The target was a DUF5659 domain-containing protein from Desulfuromonadia, possibly one domain of a longer chain. Its binding site spanned several helices, the strands beside them and a few loop residues.

Target sequence: MKTFETESIDLAAFLTAAGNPPTVYLKPNASRALFEFTETEELREAIVSYERGAALPAKKLLTTRSALYREASRVVREGGGR

Starting binder, a nanobody (VHH): EVQLVESGGGLVQAGGSLRLFCAASGFTVSDYTMAWLRQAPGKRREWVALIFTSGAEVYAKSVKDRFTISRDNAKNTVSLQMNSLKPEDTAIYFCAKRYTRKGRLRYSWGQGTQVTVSS

The two are predicted to dock like this:
Amino acid sequence: MKTFETESIDLAAFLTAAGNPPTVYLKPNASRALFEFTETEELREAIVSYERGAALPAKKLLTTRSALYREASRVVREGGGR
Amino acid sequence: EVQLVESGGGLVQAGGSLRLFCAASGFTVSDYTMAWLRQAPGKRREWVALIFTSGAEVYAKSVKDRFTISRDNAKNTVSLQMNSLKPEDTAIYFCAKRYTRKGRLRYSWGQGTQVTVSS
Repeated sequence: MKTFETESIDLAAFLTAAGNPPTVYLKPNASRALFEFTETEELREAIVSYERGAALPAKKLLTTRSALYREASRVVREGGGR
Repeated sequence: EVQLVESGGGLVQAGGSLRLFCAASGFTVSDYTMAWLRQAPGKRREWVALIFTSGAEVYAKSVKDRFTISRDNAKNTVSLQMNSLKPEDTAIYFCAKRYTRKGRLRYSWGQGTQVTVSS
């Protein structure tokens, strides 16, 4: 199955809040996280929706973004230790 | 050491309800993003619901407004309330912890509990 990857926390938070949570991994040779999604038709439709300025409930989007940021930060902080 | 034990599965008629429970030991559930995954016969394991450490909840489109994930920090448990069940919800349901290993976010899950929804 193909994957879609992005460094954008904003896009990742939108996709997650829309029902598409990513996995997260440390980008090779960088101290940045990469968000990885299973590429489905639903995901592609969500990406198009985001690009067209779709609305989501603000609190859900913001709390999702904060939670993903914490997970991504943990991956970056802990990723070199195992 | 780290264990996740799912319970509450069974046979239920379409339109019915069921509540799954996950008992965690060896770690504190509020310190990790917790999730429910499911695997139907012949299909890949898929996520169903997720609760972040912040308490924010996310649901797969197929179960949104029918399933509710919750966390009981005092009992160190996670639960999944499943309403308006459909035959396509038939699967083994797994409680999962999201954790970081070797620079990647991963799931660790228990043995699962069978849910069978009859028409």

Numbering here is sequential along each chain and follows no antibody scheme. At the start, the binder's CDR3 ran alongside the target strand from Thr23 to Leu26 and reached the helix carrying Glu71, Val75 and Glu78. CDR1 and CDR2 met that same helix, while framework Trp47 lay against target Gly19 and Pro21. All structures and outcomes below came from computation, with nothing measured at the bench.

The first variant carried Thr100Ile in CDR3, where threonine rested against target Val75 and Glu78. The change was computed to be favorable, and this became the current lead. Isoleucine kept both contacts and also reached target Arg74, so its larger nonpolar surface probably covered more of the helix, including the carbon stems of its charged side chains.

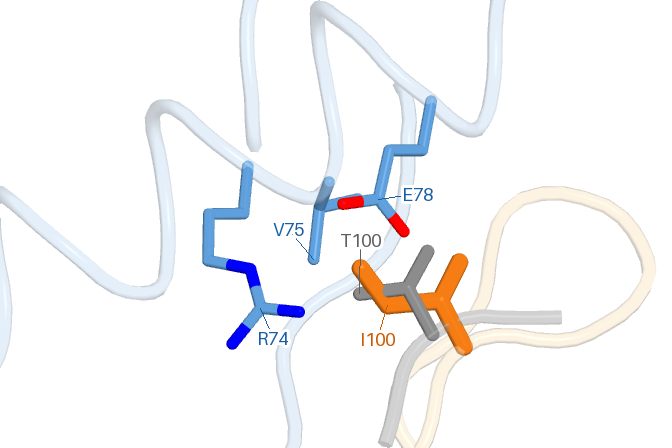
Thr100Ile, with the old side chain in gray, the new one in orange, and target Arg74, Val75 and Glu78 in blue. The close-ups each come from a single predicted structure, whose polar contacts are dashed; the description keeps to bonds found in a majority of the models.

Gly103Glu altered a CDR3 glycine whose backbone hydrogen-bonded to that of target Leu26. It was predicted to diminish binding sharply and was dropped. The bond survived and glutamate added a contact with target Gly79, so the contacts do not explain the loss. The loop may need a backbone shape that comes most easily to glycine.

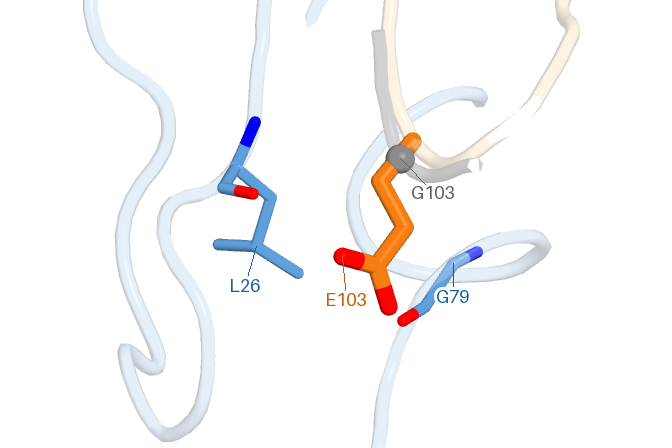
Gly103Glu beside target Leu26 and Gly79.

Next door in CDR3, Arg104Val replaced an arginine that lay against target Tyr25 and formed a salt bridge with Glu36. The computed effect was strongly unfavorable. The variant could not be placed reliably on the target, but a short, neutral valine would presumably lose the charge pairing.

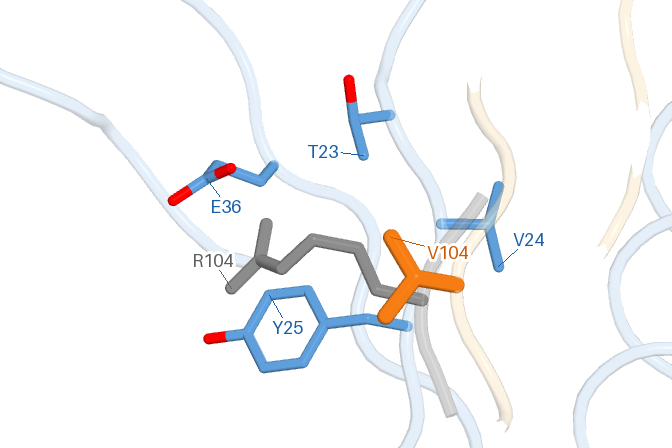
Arg104Val with target Thr23, Val24, Tyr25 and Glu36.

Arg104Phe put an aromatic ring in place of the same arginine, with its contacts to target Tyr25 and Glu36. Predicted binding fell steeply, and the binding geometry was uncertain. A ring can in principle stack on tyrosine, but that apparently could not make up for the missing positive charge.

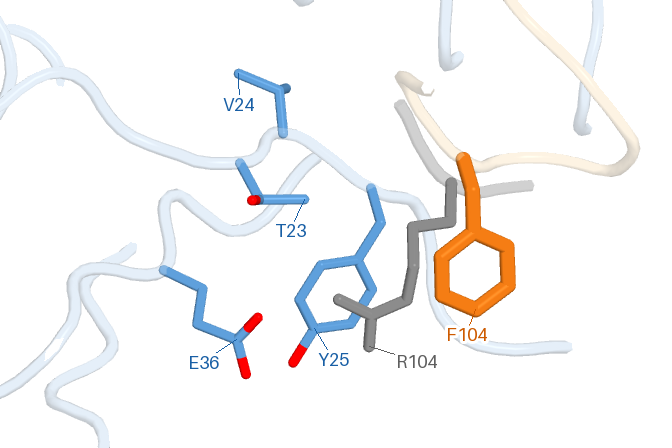
Arg104Phe near target Tyr25 and Glu36.

In CDR2, Val58Leu lengthened a side chain that touched target Thr16. This was computed to be highly unfavorable, so valine stayed. Leucine still touched Thr16, leaving no obvious cause in the contacts. Perhaps the space suits a compact residue that branches close to the backbone.

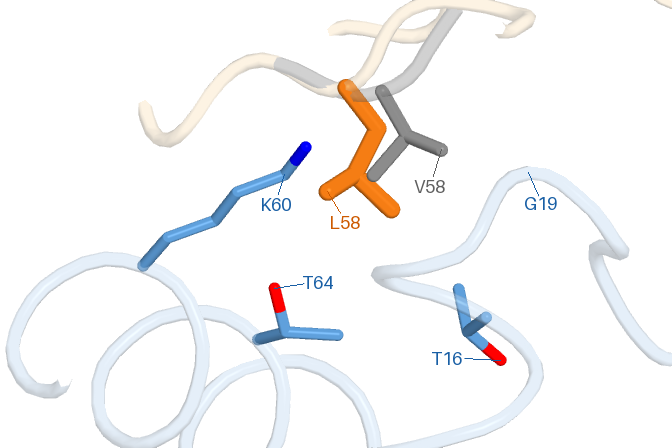
Val58Leu among target Thr16, Gly19, Lys60 and Thr64.

Arg104Leu swapped the CDR3 partner of target Tyr25 and Glu36 for a medium-sized aliphatic residue. It was predicted to diminish binding greatly, and no trustworthy arrangement of the complex emerged. With three differently shaped hydrophobic residues faring alike, the salt bridge was the likeliest missing ingredient. The current lead kept its arginine.

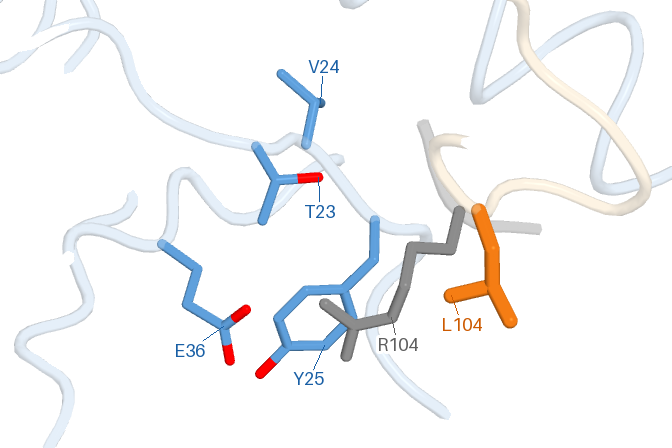
Arg104Leu laid onto the earlier design's pose, near target Tyr25 and Glu36.

Asp31Phe changed a CDR1 residue that hydrogen-bonded to target Arg74 through its backbone. Predicted binding was essentially unchanged, and the change was not adopted. Phenylalanine made the same bond, which suggests that the main chain did the work here.

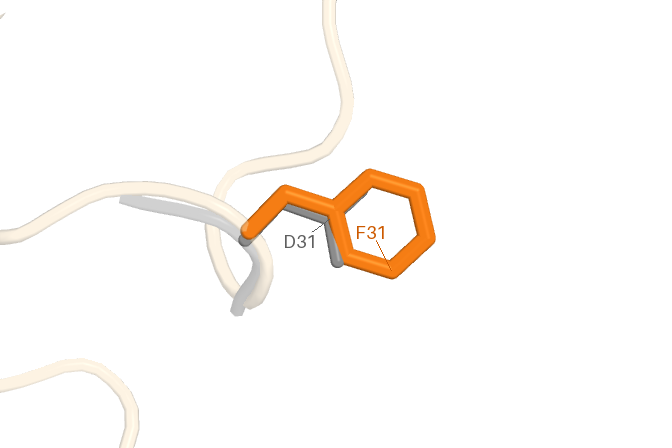
Asp31Phe, with no target residue close enough to be drawn.

Also in CDR1, Thr33Val exchanged a hydroxyl for a methyl group on a residue that hydrogen-bonded to target Glu71. The swap was computed to be very unfavorable and was discarded. Valine touched Glu71 without bonding to it, and binder Phe52 lost its own contact with that glutamate. Since threonine and valine are nearly the same shape, the likely cost was setting a nonpolar group against a carboxylate that had previously had a hydrogen-bond donor there.

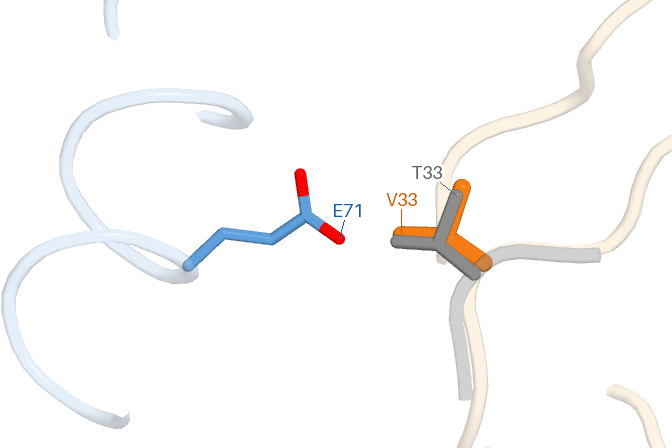
Thr33Val next to target Glu71.

Leu105Gln involved a CDR3 leucine that leaned on target Val24 and used its backbone to hydrogen-bond with Thr23 and Val24. It was predicted to boost binding and joined Ile100 in the current lead. The Thr23 bond was lost, but glutamine kept the Val24 contacts, touched target Val75, and added hydrogen bonds to Glu71 and the Val24 backbone. Binder Phe52 also gained contact with target Leu68. The amide probably helped by satisfying polar groups on both the strand and the helix, which leucine's side chain cannot do.

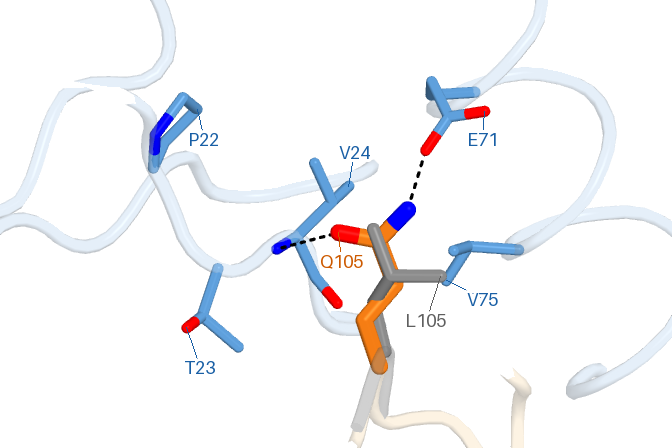
Leu105Gln with target Pro22, Thr23, Val24, Glu71 and Val75.

Phe52Arg replaced the CDR2 ring that sat on target Ala67, Leu68 and Glu71. The result was a large drop in predicted binding, and phenylalanine was retained. The modelled complex was too uncertain to read contacts from. Although Glu71 offered an opposite charge, the alanine and leucine form a nonpolar patch that probably suits a ring much better than a charged, flexible chain.

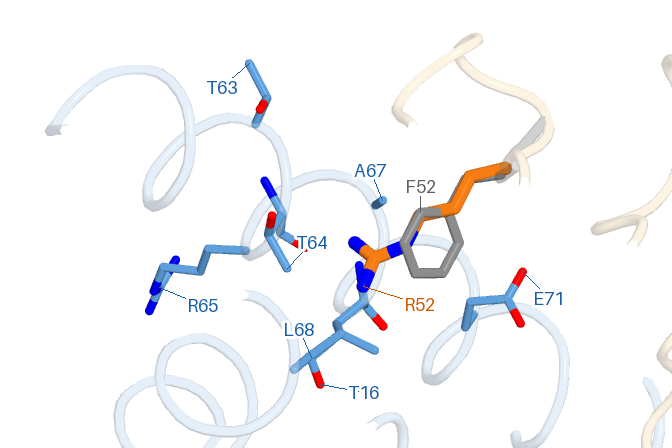
Phe52Arg laid onto the earlier design's pose, with target residues including Ala67, Leu68 and Glu71.

Ile100Phe enlarged the CDR3 residue lying across target Arg74, Val75 and Glu78. This was computed to be markedly unfavorable. The ring touched Arg74 and Val75 but not Glu78, and binder Gln105 lost contact with Val75. The benefit of added size seemed to have a limit, with a rigid ring disturbing the neighboring fit.

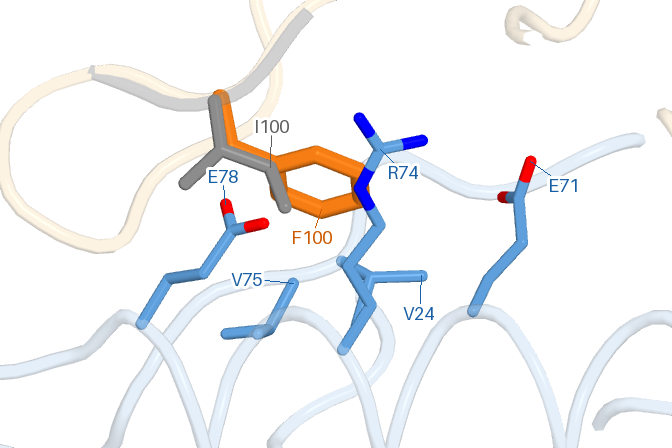
Ile100Phe with target Val24, Glu71, Arg74, Val75 and Glu78.

Tyr32Glu introduced an acid in CDR1, where tyrosine rested against target Arg74. The computed effect was about neutral, leaving the current lead in place. Glutamate formed a salt bridge with Arg74, while binder framework Arg44 lost contact with target Met1. The new charge pair may only have repaid the lost packing and the cost of pulling water off both charges.

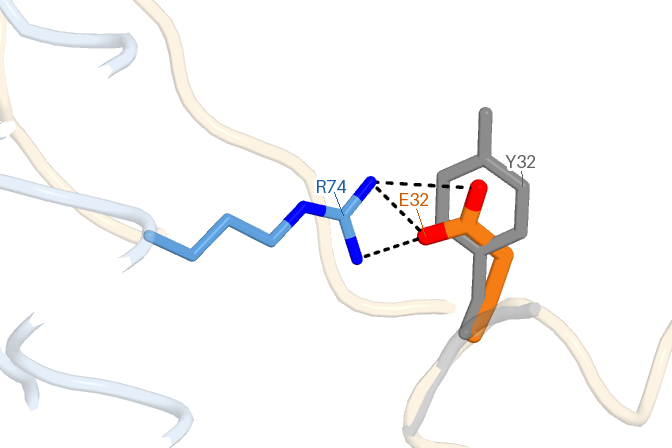
Tyr32Glu beside target Arg74.

With Ile100Glu, an acid took the place of the isoleucine touching target Arg74, Val75 and Glu78. It was predicted to diminish binding, so isoleucine stayed. Glutamate kept those contacts and formed a salt bridge with Arg74, and the backbones of binder Lys102 and Gly103 gained hydrogen bonds to target Glu78. However, the new carboxylate sat close to target Glu71, and that repulsion plausibly outweighed the gains.

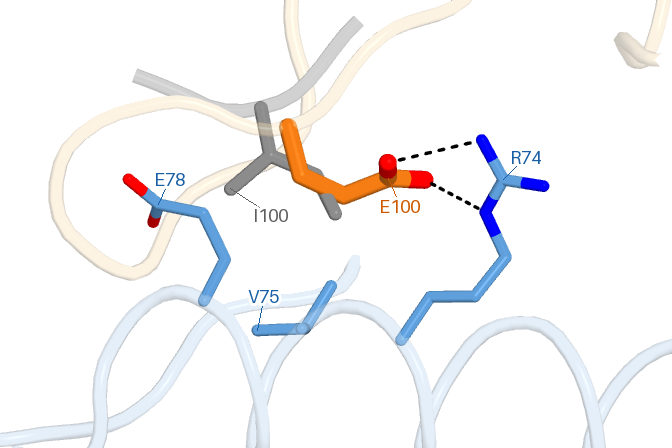
Ile100Glu against target Arg74, Val75 and Glu78.

Tyr32Leu traded the CDR1 ring on target Arg74 for a smaller aliphatic group. Predicted binding held about level, and tyrosine remained. Leucine only grazed Arg74, suggesting that packing at this position contributed little.

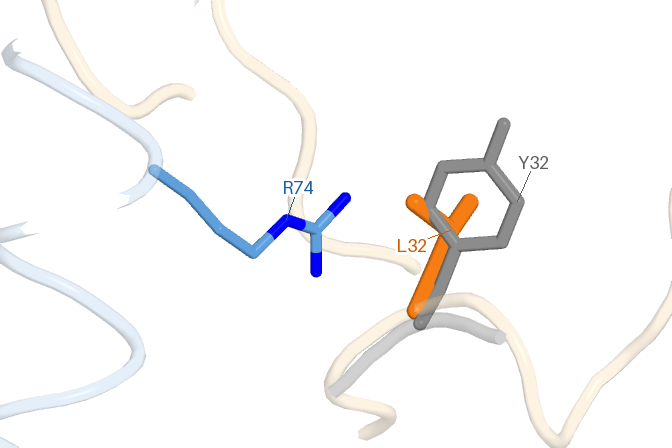
Tyr32Leu near target Arg74.

Tyr59Phe removed the hydroxyl from a CDR2 residue that just brushed target Gly19. It was computed to make no real difference and was not carried forward. Phenylalanine's contact was equally marginal, consistent with a position on the rim of the interface.

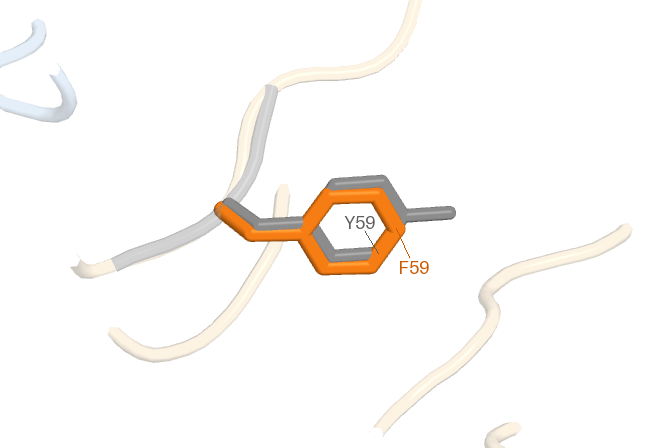
Tyr59Phe, with no target residue near enough to show.

Gln105Tyr replaced the CDR3 glutamine that hydrogen-bonded to target Glu71 and the Val24 backbone while touching Val24 and Val75. The computed outcome was heavily unfavorable, and glutamine was kept. Tyrosine preserved the main-chain pairing with Val24, regained the Thr23 bond and lay against Val24, Glu71 and Val75. Its side chain, though, bonded to the backbone of Glu71 in place of glutamine's two links. The amide's particular bridge therefore seemed more valuable than extra bulk.

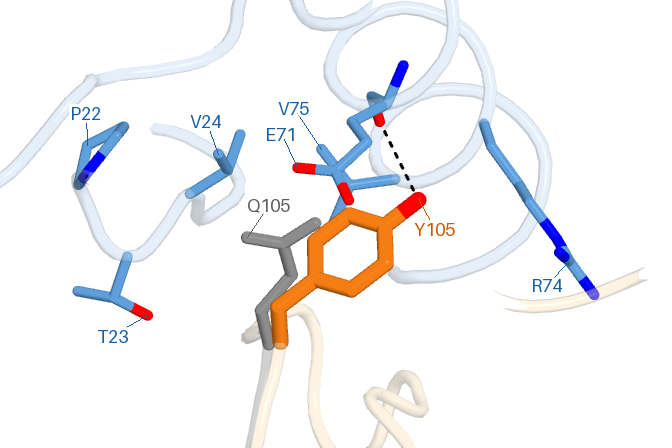
Gln105Tyr with target residues including Thr23, Val24, Glu71 and Val75.

Val58His brought a polar ring to the CDR2 position touching target Thr16. It was predicted to diminish binding and was set aside. Histidine contacted target Thr16, Ala17 and Thr64, hydrogen-bonding to Thr64 and the Thr16 backbone. Binder Phe52 and Lys61 also picked up contacts with target Thr16 and Glu42, respectively. These gains do not account for the result, although, as with leucine, a larger residue may have fitted less comfortably than valine.

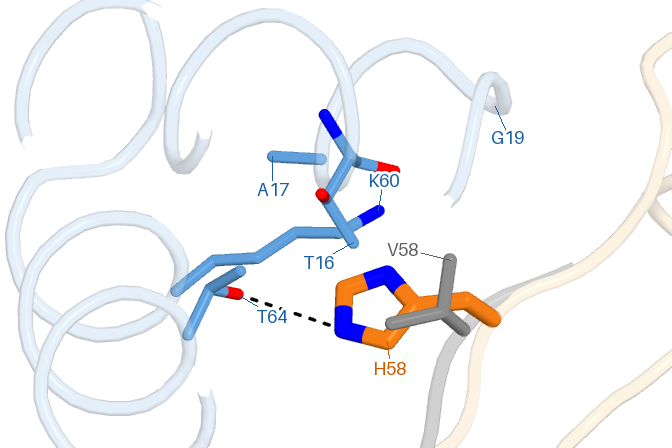
Val58His among target Thr16, Ala17, Gly19, Lys60 and Thr64.

Asp31Ser took the charge off the CDR1 residue whose backbone bonded to target Arg74. Predicted binding hardly moved, and aspartate stayed. Serine preserved the bond just as phenylalanine had, again implying that the side chain mattered little.

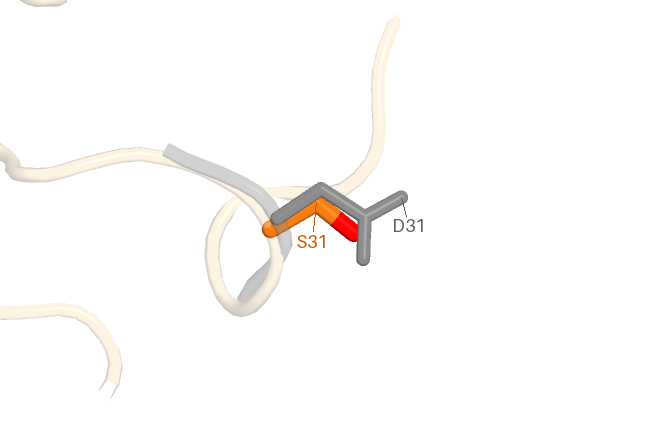
Asp31Ser, with no target residue within drawing range.

Arg98Ser shortened a CDR3 residue that hydrogen-bonded to the backbone of target Pro22. The change was computed to be roughly neutral and was not taken up. Serine had no consistent contact with the target, binder Leu50 gained one with target Pro21, and binder Gln105 lost its contact with target Val75. Either the arginine's bond was worth little or these shifts offset one another.

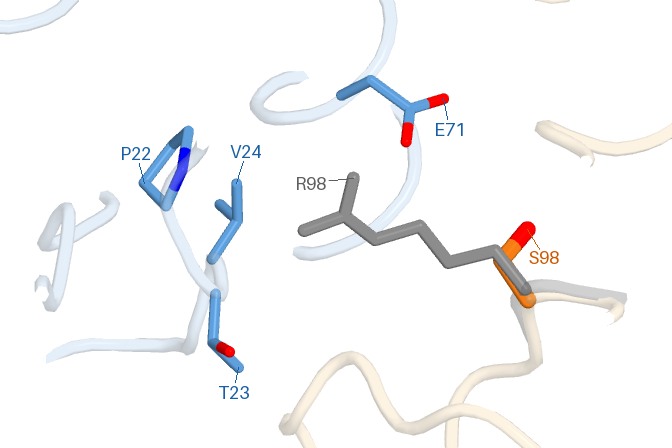
Arg98Ser with target Pro22, Thr23, Val24 and Glu71.

The best design overall was Thr100Ile/Leu105Gln, which had a confidently modelled interface and was predicted to bind far better than the starting nanobody.

Final sequence: EVQLVESGGGLVQAGGSLRLFCAASGFTVSDYTMAWLRQAPGKRREWVALIFTSGAEVYAKSVKDRFTISRDNAKNTVSLQMNSLKPEDTAIYFCAKRYIRKGRQRYSWGQGTQVTVSS

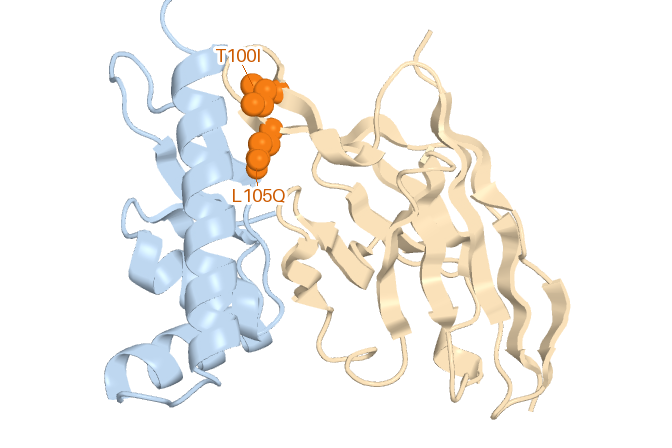
The final complex, with the target in pale blue, the binder in pale orange, and the Ile100 and Gln105 side chains as orange spheres.

Against this target, the predictions favored a CDR3 that engaged strand and helix together. On the binder, that meant glycine at 103 pairing with target Leu26, arginine at 104 for target Tyr25 and Glu36, and glutamine at 105 linking the target's Val24 backbone to Glu71. Binder position 100 did best with a medium-sized, branched nonpolar residue over target Arg74, Val75 and Glu78. In the other loops, the preferences were threonine's hydroxyl at 33 for target Glu71, phenylalanine at 52 on target Ala67 and Leu68, and compact valine at 58 against target Thr16.

Binder positions 31, 32, 59 and 98 tolerated the changes tried, without predicted gain. The predictions argued against hydrophobic replacements at 104, losing the hydroxyl at 33, aromatic rings at 100 or 105, larger residues at 58, arginine at 52, and glutamate at 100 or 103. Extra contacts alone were a poor guide, and the favored side chains appeared to match both the available space and the nearby charges.